Student: How does a small protein grip a site where exposed aromatic rings lie among charged side chains and histidine-rich loops? The target is a class I SAM-dependent methyltransferase from Actinomycetes.

Target sequence: MSEQHDFDRAYWERRWQEGHHGGAVGTSDPHPYLAEETSGLTPGTALDAGCGTGTEAIWLASHGWQVTAVDITSAALAVAAEHATASGVSERLRWVEADLTAWAPEARFDLVTTHYAHPVMPQLAFYDRISTWVAPGGTLLIVGHLHAPGATGHGHHPPEEASVTLADIIAGLDSTTWEILTAEEHHRTVTDPGGQEKTLHDVVVRATRRS

Starting minibinder, 94 residues: SKSFNLLDELEANGGVLENKDYGLTLDDAYEHLWRKSHEVLEEVIIEVDDEDPNITVWTLGVVDPYGKIFTLFIAVDEDDNVLVDAKFDFDGNQ

Folding the sequences together gives this model.
């Protein structure tokens, strides 16, 4: 009984104080993709697929959208609801706890967006699936992350389907159905605790569904 | 879907999940990070625990997709089974 290691808060606070952590917070350029890509749109209904703790959903609600925000994680949605209350926009938000690989909405939306979400399914299939939820004349906004190639953490590598290239996303948006208005790859620099730069890669795709 | 809500559960519990057997390996923890669009920084510290030589503690610098950096500690046994982890969210620039 007393032989087991106790990983309590005091243990971790001690390791933190012993200095195996970087002392500096990393920095990156702001990435206002959501604001930039939606600036020309008239607010209507929006779906945030994989909303996490609600950053994008709350921003949309604060800017006049009626938002359905979907995430599989109940703990994340609880945090999101608290943030929405603090921001005064809860009346424009509907939180849905659901597995996006199985769940689908009963209606289509003027905006369907996803930011950095990776349900347990092939990523391109996920993008294709949520694209079907866009109303005619509506907008699909995909913001994704590309993991850096090469060794990470002593031989541990990202799954190949966890990130997809810009070209792959474009190829999945049939031109008879979609007009692509933004298709960009962005690079951001963060300085790690050791003072070395780390480059983060984002893809941003906005497309309008033809009527 | 899997019950790998590691980062969200850590946040909900103040950055520490103690004495919890998640039934996952170190590879599973890395996959979770990557599916949440987090990157592990190049410098990874791997040390044998001071109190139990059968435990190895991995110290990872992690970058979320918004550019925020934090430290993640993962304790594993000799088969790389995750025994417990802790996250410290350091917002200061001290």
């Amino acid at each position: 009984m007393s032989e087991q290691h106790d990983f309590d808060r005091a243990y971790w606070e001690r390791r933190w104080q012993e200095g195996h952590h970087g002392g500096a917070v990393g920095t990156s350029d702001p990435h206002p993709y959501l604001a930039e890509e939606t600036s020309g749109l008239t607010p209507g209904t929006a779906l945030d697929a994989g909303c996490g703790t609600g950053t994008e959903a709350i921003w949309l609600a604060s800017h006049g959208w009626q938002v359905t925000a979907v995430d599989i994680t109940s703990a994340a949605l609880a945090v999101a609801a608290e943030h929405a209350t603090a921001s005064g926009v809860s009346e424009r938000l509907r939180w849905v706890e659901a597995d996006l690989t199985a769940w689908a909405p009963e209606a289509r939306f003027d905006l369907v967006t996803t930011h950095y979400a990776h349900p347990v399914m092939p990523q391109l299939a996920f993008y294709d699936r949520i694209s079907t939820w866009v109303a005619p004349g509506g907008t699909l906004l995909i913001v994704g992350h590309l993991h850096a190639p090469g060794a990470t953490g002593h031989g541990h590598h990202p799954p190949e389907e966890a990130s997809v290239t810009l070209a792959d996303i474009i190829a999945g948006l049939d031109s008879t159905t979609w007009e692509i208005l933004t298709a960009e790859e962005h690079h951001r620099t963060v300085t790690d605790p050791g003072g070395q730069e780390k480059t983060l890669h984002d893809v941003v795709v906005r497309a309008t569904r033809r009527s | 879907s899997k019950s790998f809500n590691l980062l969200d559960e850590l946040e909900a519990n103040g950055g520490v999940l103690e004495n919890k057997d998640y039934g996952l390996t170190l590879d599973d923890a890395y996959e979770h990070l990557w599916r949440k669009s987090h990157e592990v920084l190049e410098e990874v510290i791997i040390e044998v625990d001071d109190e139990d030589p059968n435990i190895t503690v991995w110290t990872l610098g992690v970058v979320d997709p918004y550019g925020k950096i934090f430290t993640l500690f993962i304790a594993v046994d000799e088969d790389d089974n995750v025994l417990v982890d802790a996250k410290f969210d350091f917002d200061g620039n001290q």

Tutor: It has to cover nonpolar surface while finding partners for the polar groups it takes out of water. All structures and binding effects here are computed rather than measured, and may be mistaken.

Student: What happens to binding in the E31L variant?

Tutor: It likely drops sharply. Glu31, in the binder's second helix, only grazes target Pro159, which doesn't explain such a loss. With leucine there, the binder cannot be placed reliably.

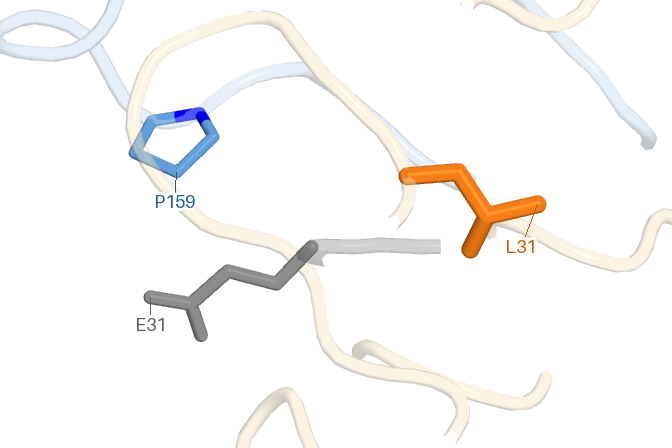
E31L overlaid on the parent's pose near target Pro159, with the old side chain gray, the new one orange and the target blue. In every panel, a dashed line is a polar contact in that particular model; the text follows the consensus of the predictions, so the two can differ.

Student: Is D85A a help, a hindrance, or neither?

Tutor: A predicted help, so this variant becomes the parent sequence. Neither residue at this fourth-strand position holds a target contact, suggesting an indirect effect. Elsewhere, binder Trp34 and Arg35 gain contacts with target His118, while binder Glu18 loses its partners.

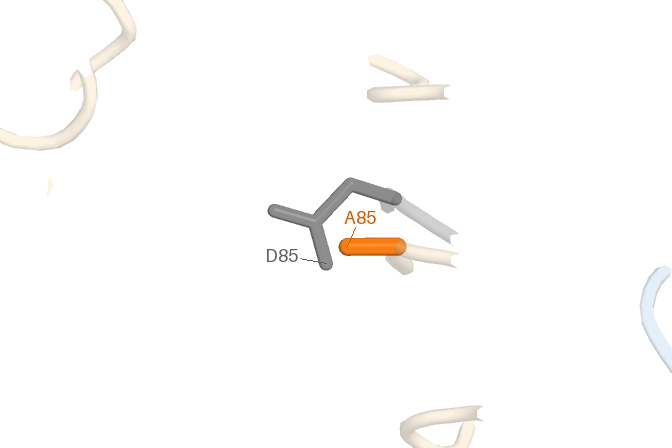
D85A, with no target residue near enough to draw.

Student: Is binding better after D8T, or not?

Tutor: No, it's predicted to be far worse. In the first helix, binder Asp8 hydrogen-bonds to target Thr73. Threonine still touches that residue but loses the bond, which seems to outweigh removing a negative charge beside target Asp71.

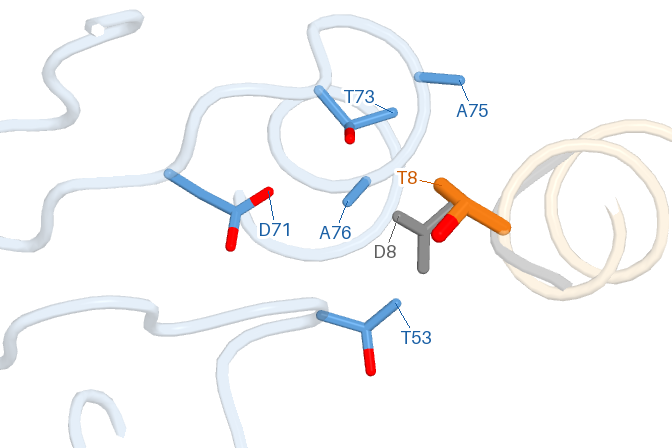
D8T with target Asp71, Thr73, Ala75 and Ala76.

Student: How does V44P affect the thermodynamic favourability of binding?

Tutor: It is expected to go up, and the parent sequence takes the replacement. Binder Val44, in a loop, has no steady partner, whereas proline rests against target Gly153 and His154. Its ring may also stiffen the loop usefully.

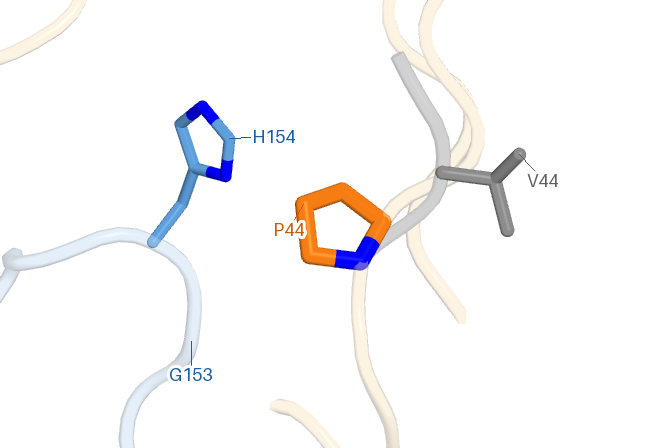
V44P with target Gly153 and His154.

Student: Rate E9K: helps, hurts, or neutral?

Tutor: It hurts badly in the prediction. Both first-helix side chains touch target Ala75, but binder Gly14 loses its backbone hydrogen bond to target Arg9. The charge reversal may shift this region, though the local contact offers no explanation.

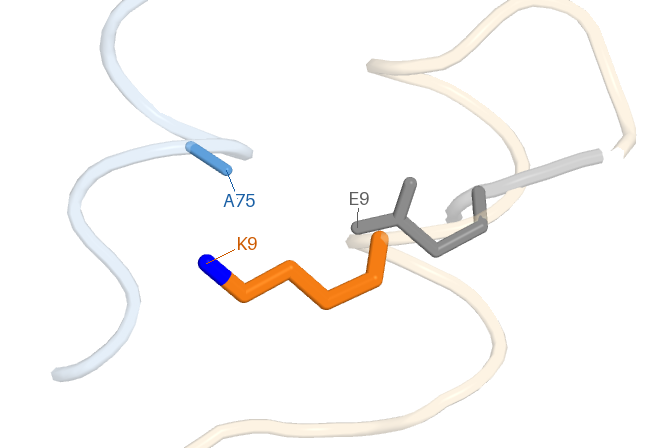
E9K with target Ala75.

Student: What happens to binding with R35D?

Tutor: It likely falls steeply. From the second helix, binder Arg35 hydrogen-bonds to the backbone of target His118 and Pro119 and lies against Val120. Aspartate hardly reaches that loop, and its side chain cannot donate such bonds.

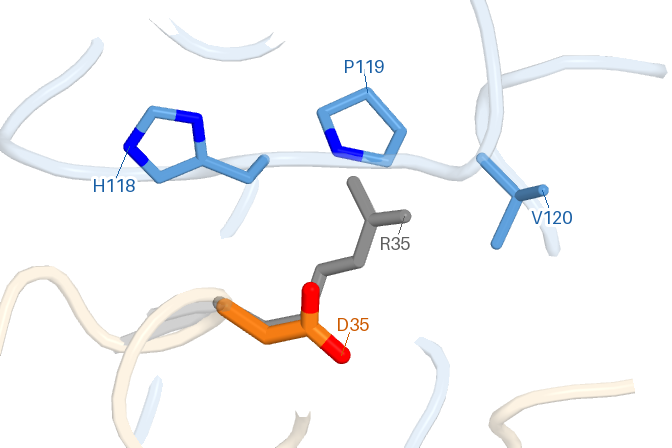
R35D with target His118, Pro119 and Val120.

Student: What's your verdict on D49N/I55A?

Tutor: A large predicted hindrance. In the binder's loops, Asn49 loses aspartate's hydrogen bonds to target His5 and Tyr11, and Ala55 only skims target Phe7, which isoleucine covers. Either loss could be responsible.

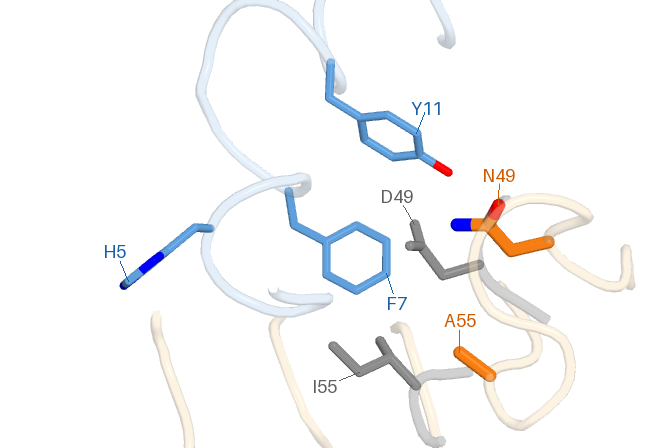
D49N/I55A with target His5, Phe7 and Tyr11.

Student: Is binding better after G61T/V84A?

Tutor: Better, yes, as modelled, and both enter the parent sequence. On the binder's second strand, Thr61 reaches target Pro193, where glycine has no steady contact. On its fourth, Ala84 keeps valine's contact with target Phe7 but gives up Trp12. Binder Asn19 also gains hydrogen bonds to the target backbone. Neither replacement can be credited alone.

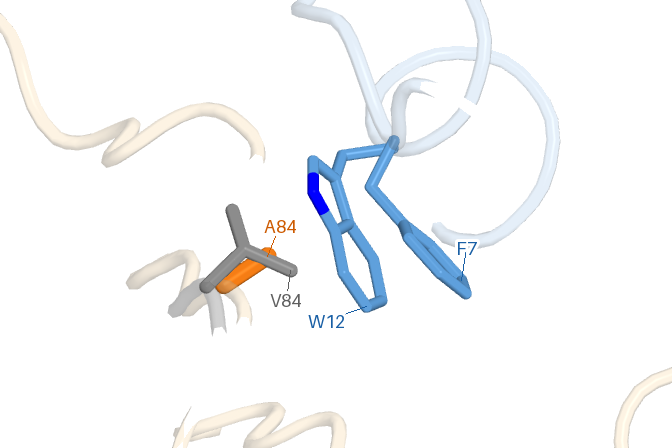
V84A with target Phe7 and Trp12.

Student: How is the favourability of binding affected by E43Q?

Tutor: It is predicted to go down. The binder's loop residue Glu43 hydrogen-bonds to target His154, which glutamine merely brushes. A charged acceptor probably suits that histidine better than a neutral amide.

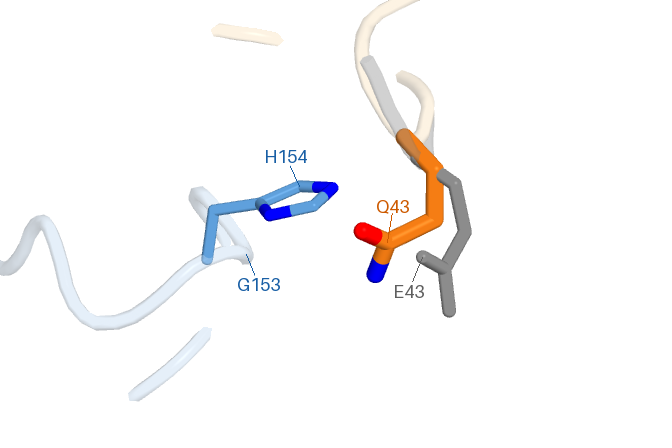
E43Q with target Gly153 and His154.

Student: Does E43N/P65V help, hurt, or do neither?

Tutor: It is expected to hurt greatly. Binder Asn43, another amide, also loses the bond to target His154. Binder Val65 keeps proline's loop contacts with target Tyr116 and Arg188, but its neighbour Tyr66 comes off Tyr116. Proline may shape that loop, though the two effects aren't separated.

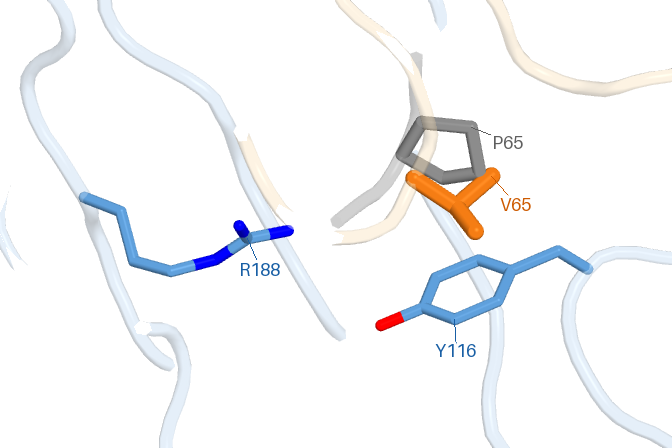
P65V with target Tyr116 and Arg188.

Student: What happens to binding in the W34M/V57L variant?

Tutor: It likely goes down. Binder Trp34, in the second helix, lies against target Pro158 and Pro159, and methionine loses that ring-to-ring fit. On the second strand, binder Leu57 keeps target Arg15 but trades Trp12 for Phe7. Either could contribute.

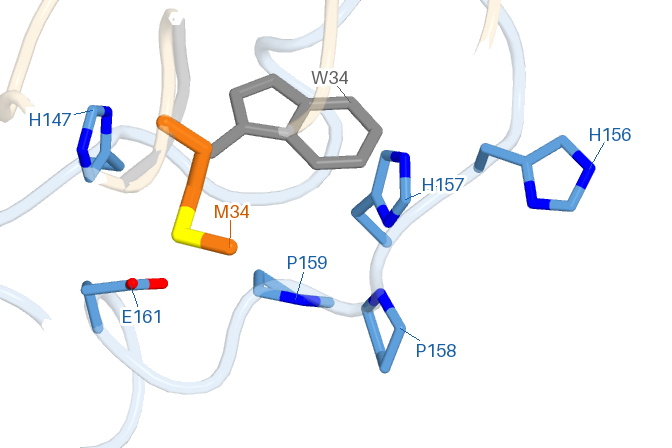
W34M with target His147, Pro158 and Pro159.

Student: And your verdict on E11L?

Tutor: A major hindrance, by prediction. Binder Glu11 touches target Val79, while leucine finds no lasting partner and other first-helix contacts rearrange. A nonpolar neighbour apparently doesn't guarantee that a greasier side chain will fit.

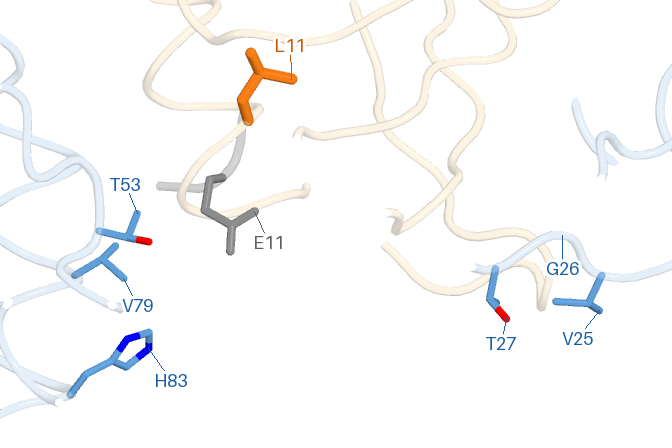
E11L with target Thr53, Val79 and His83.

Student: Is binding better after Y30F/D91K, or not?

Tutor: Not better; it's predicted to be about unchanged. In the second helix, binder Phe30 keeps tyrosine's contact with target His156 and adds Gly153, suggesting the hydroxyl is dispensable. Binder loop position 91 goes from no steady contact to grazing target Trp16. Neither replacement is kept.

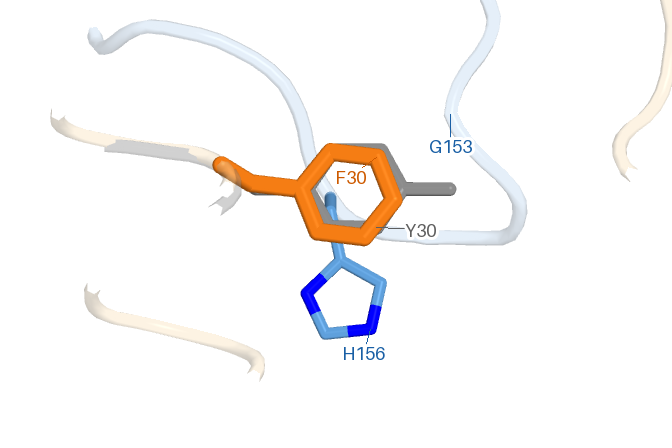
Y30F with target Gly153 and His156.

Student: How does V16Q affect the favourability of binding?

Tutor: It is essentially unaffected in the model, so valine stays. Glutamine in this binder loop keeps target Arg9 and adds Trp12, but backbone hydrogen bonds from binder Gly14 and Asn19 disappear, perhaps cancelling the gain.

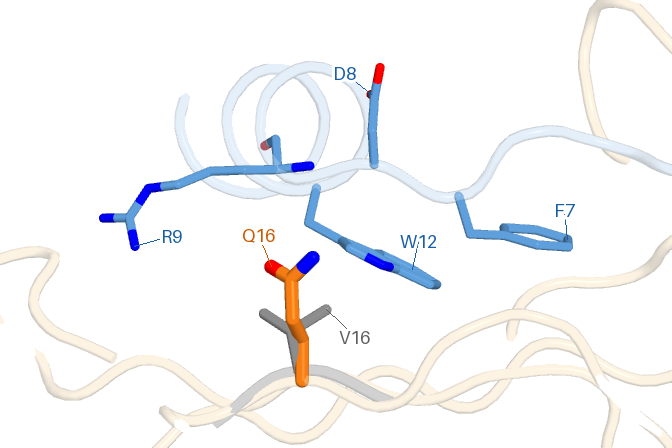
V16Q with target Arg9 and Trp12.

Student: Rate K87R: helps, hurts, or neutral?

Tutor: Likely neutral, and it isn't carried forward. Both side chains are positive, and neither steadily engages the target from this fourth-strand position.

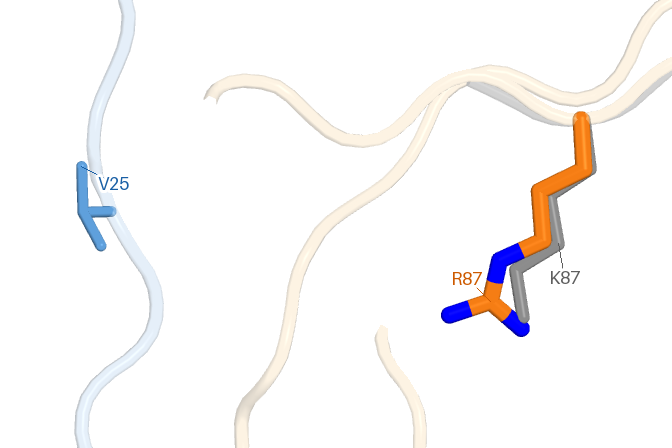
K87R with target Val25.

Student: Which design ranks best overall?

Tutor: The one carrying V44P/G61T/V84A/D85A, which is predicted to bind far better than the start, with a confidently modelled interface.

Its sequence: SKSFNLLDELEANGGVLENKDYGLTLDDAYEHLWRKSHEVLEEPIIEVDDEDPNITVWTLTVVDPYGKIFTLFIAVDEDDNVLAAAKFDFDGNQ

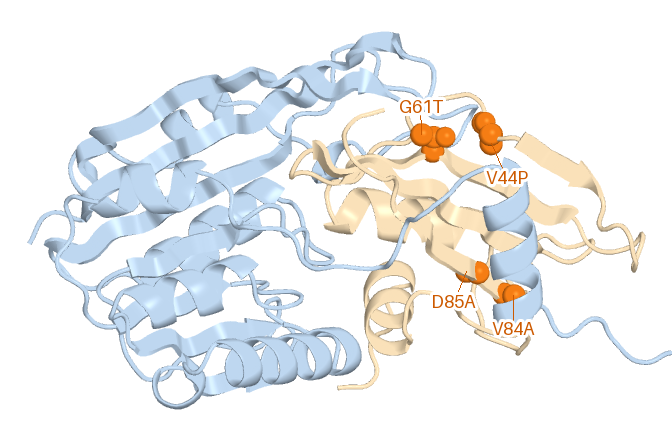
The final complex, with the target pale blue, the binder pale orange and side chains that differ from the start as orange spheres.

Student: So what does this target want from a binder?

Tutor: The predictions favor specific polar partners around a nonpolar patch. Binder Phe73 and Phe88 cover target Trp12 and Trp16, though no variant tests them. The clearest evidence supports carboxylates at binder positions 8 and 43, for target Thr73 and His154, and a long hydrogen-bond donor, binder Arg35, for the backbone around target His118. Proline suits binder position 44 and alanine suits 85.

Paired replacements suggest, less firmly, keeping the binder's Trp34 against the target's prolines, its Asp49 and Ile55 by target Tyr11 and Phe7, its rigid Pro65, and Thr61 together with Ala84.

The predictions disfavor reversing the charge at binder positions 9 and 35, putting leucine at 11 or 31, and swapping hydrogen-bonded carboxylates for neutral side chains.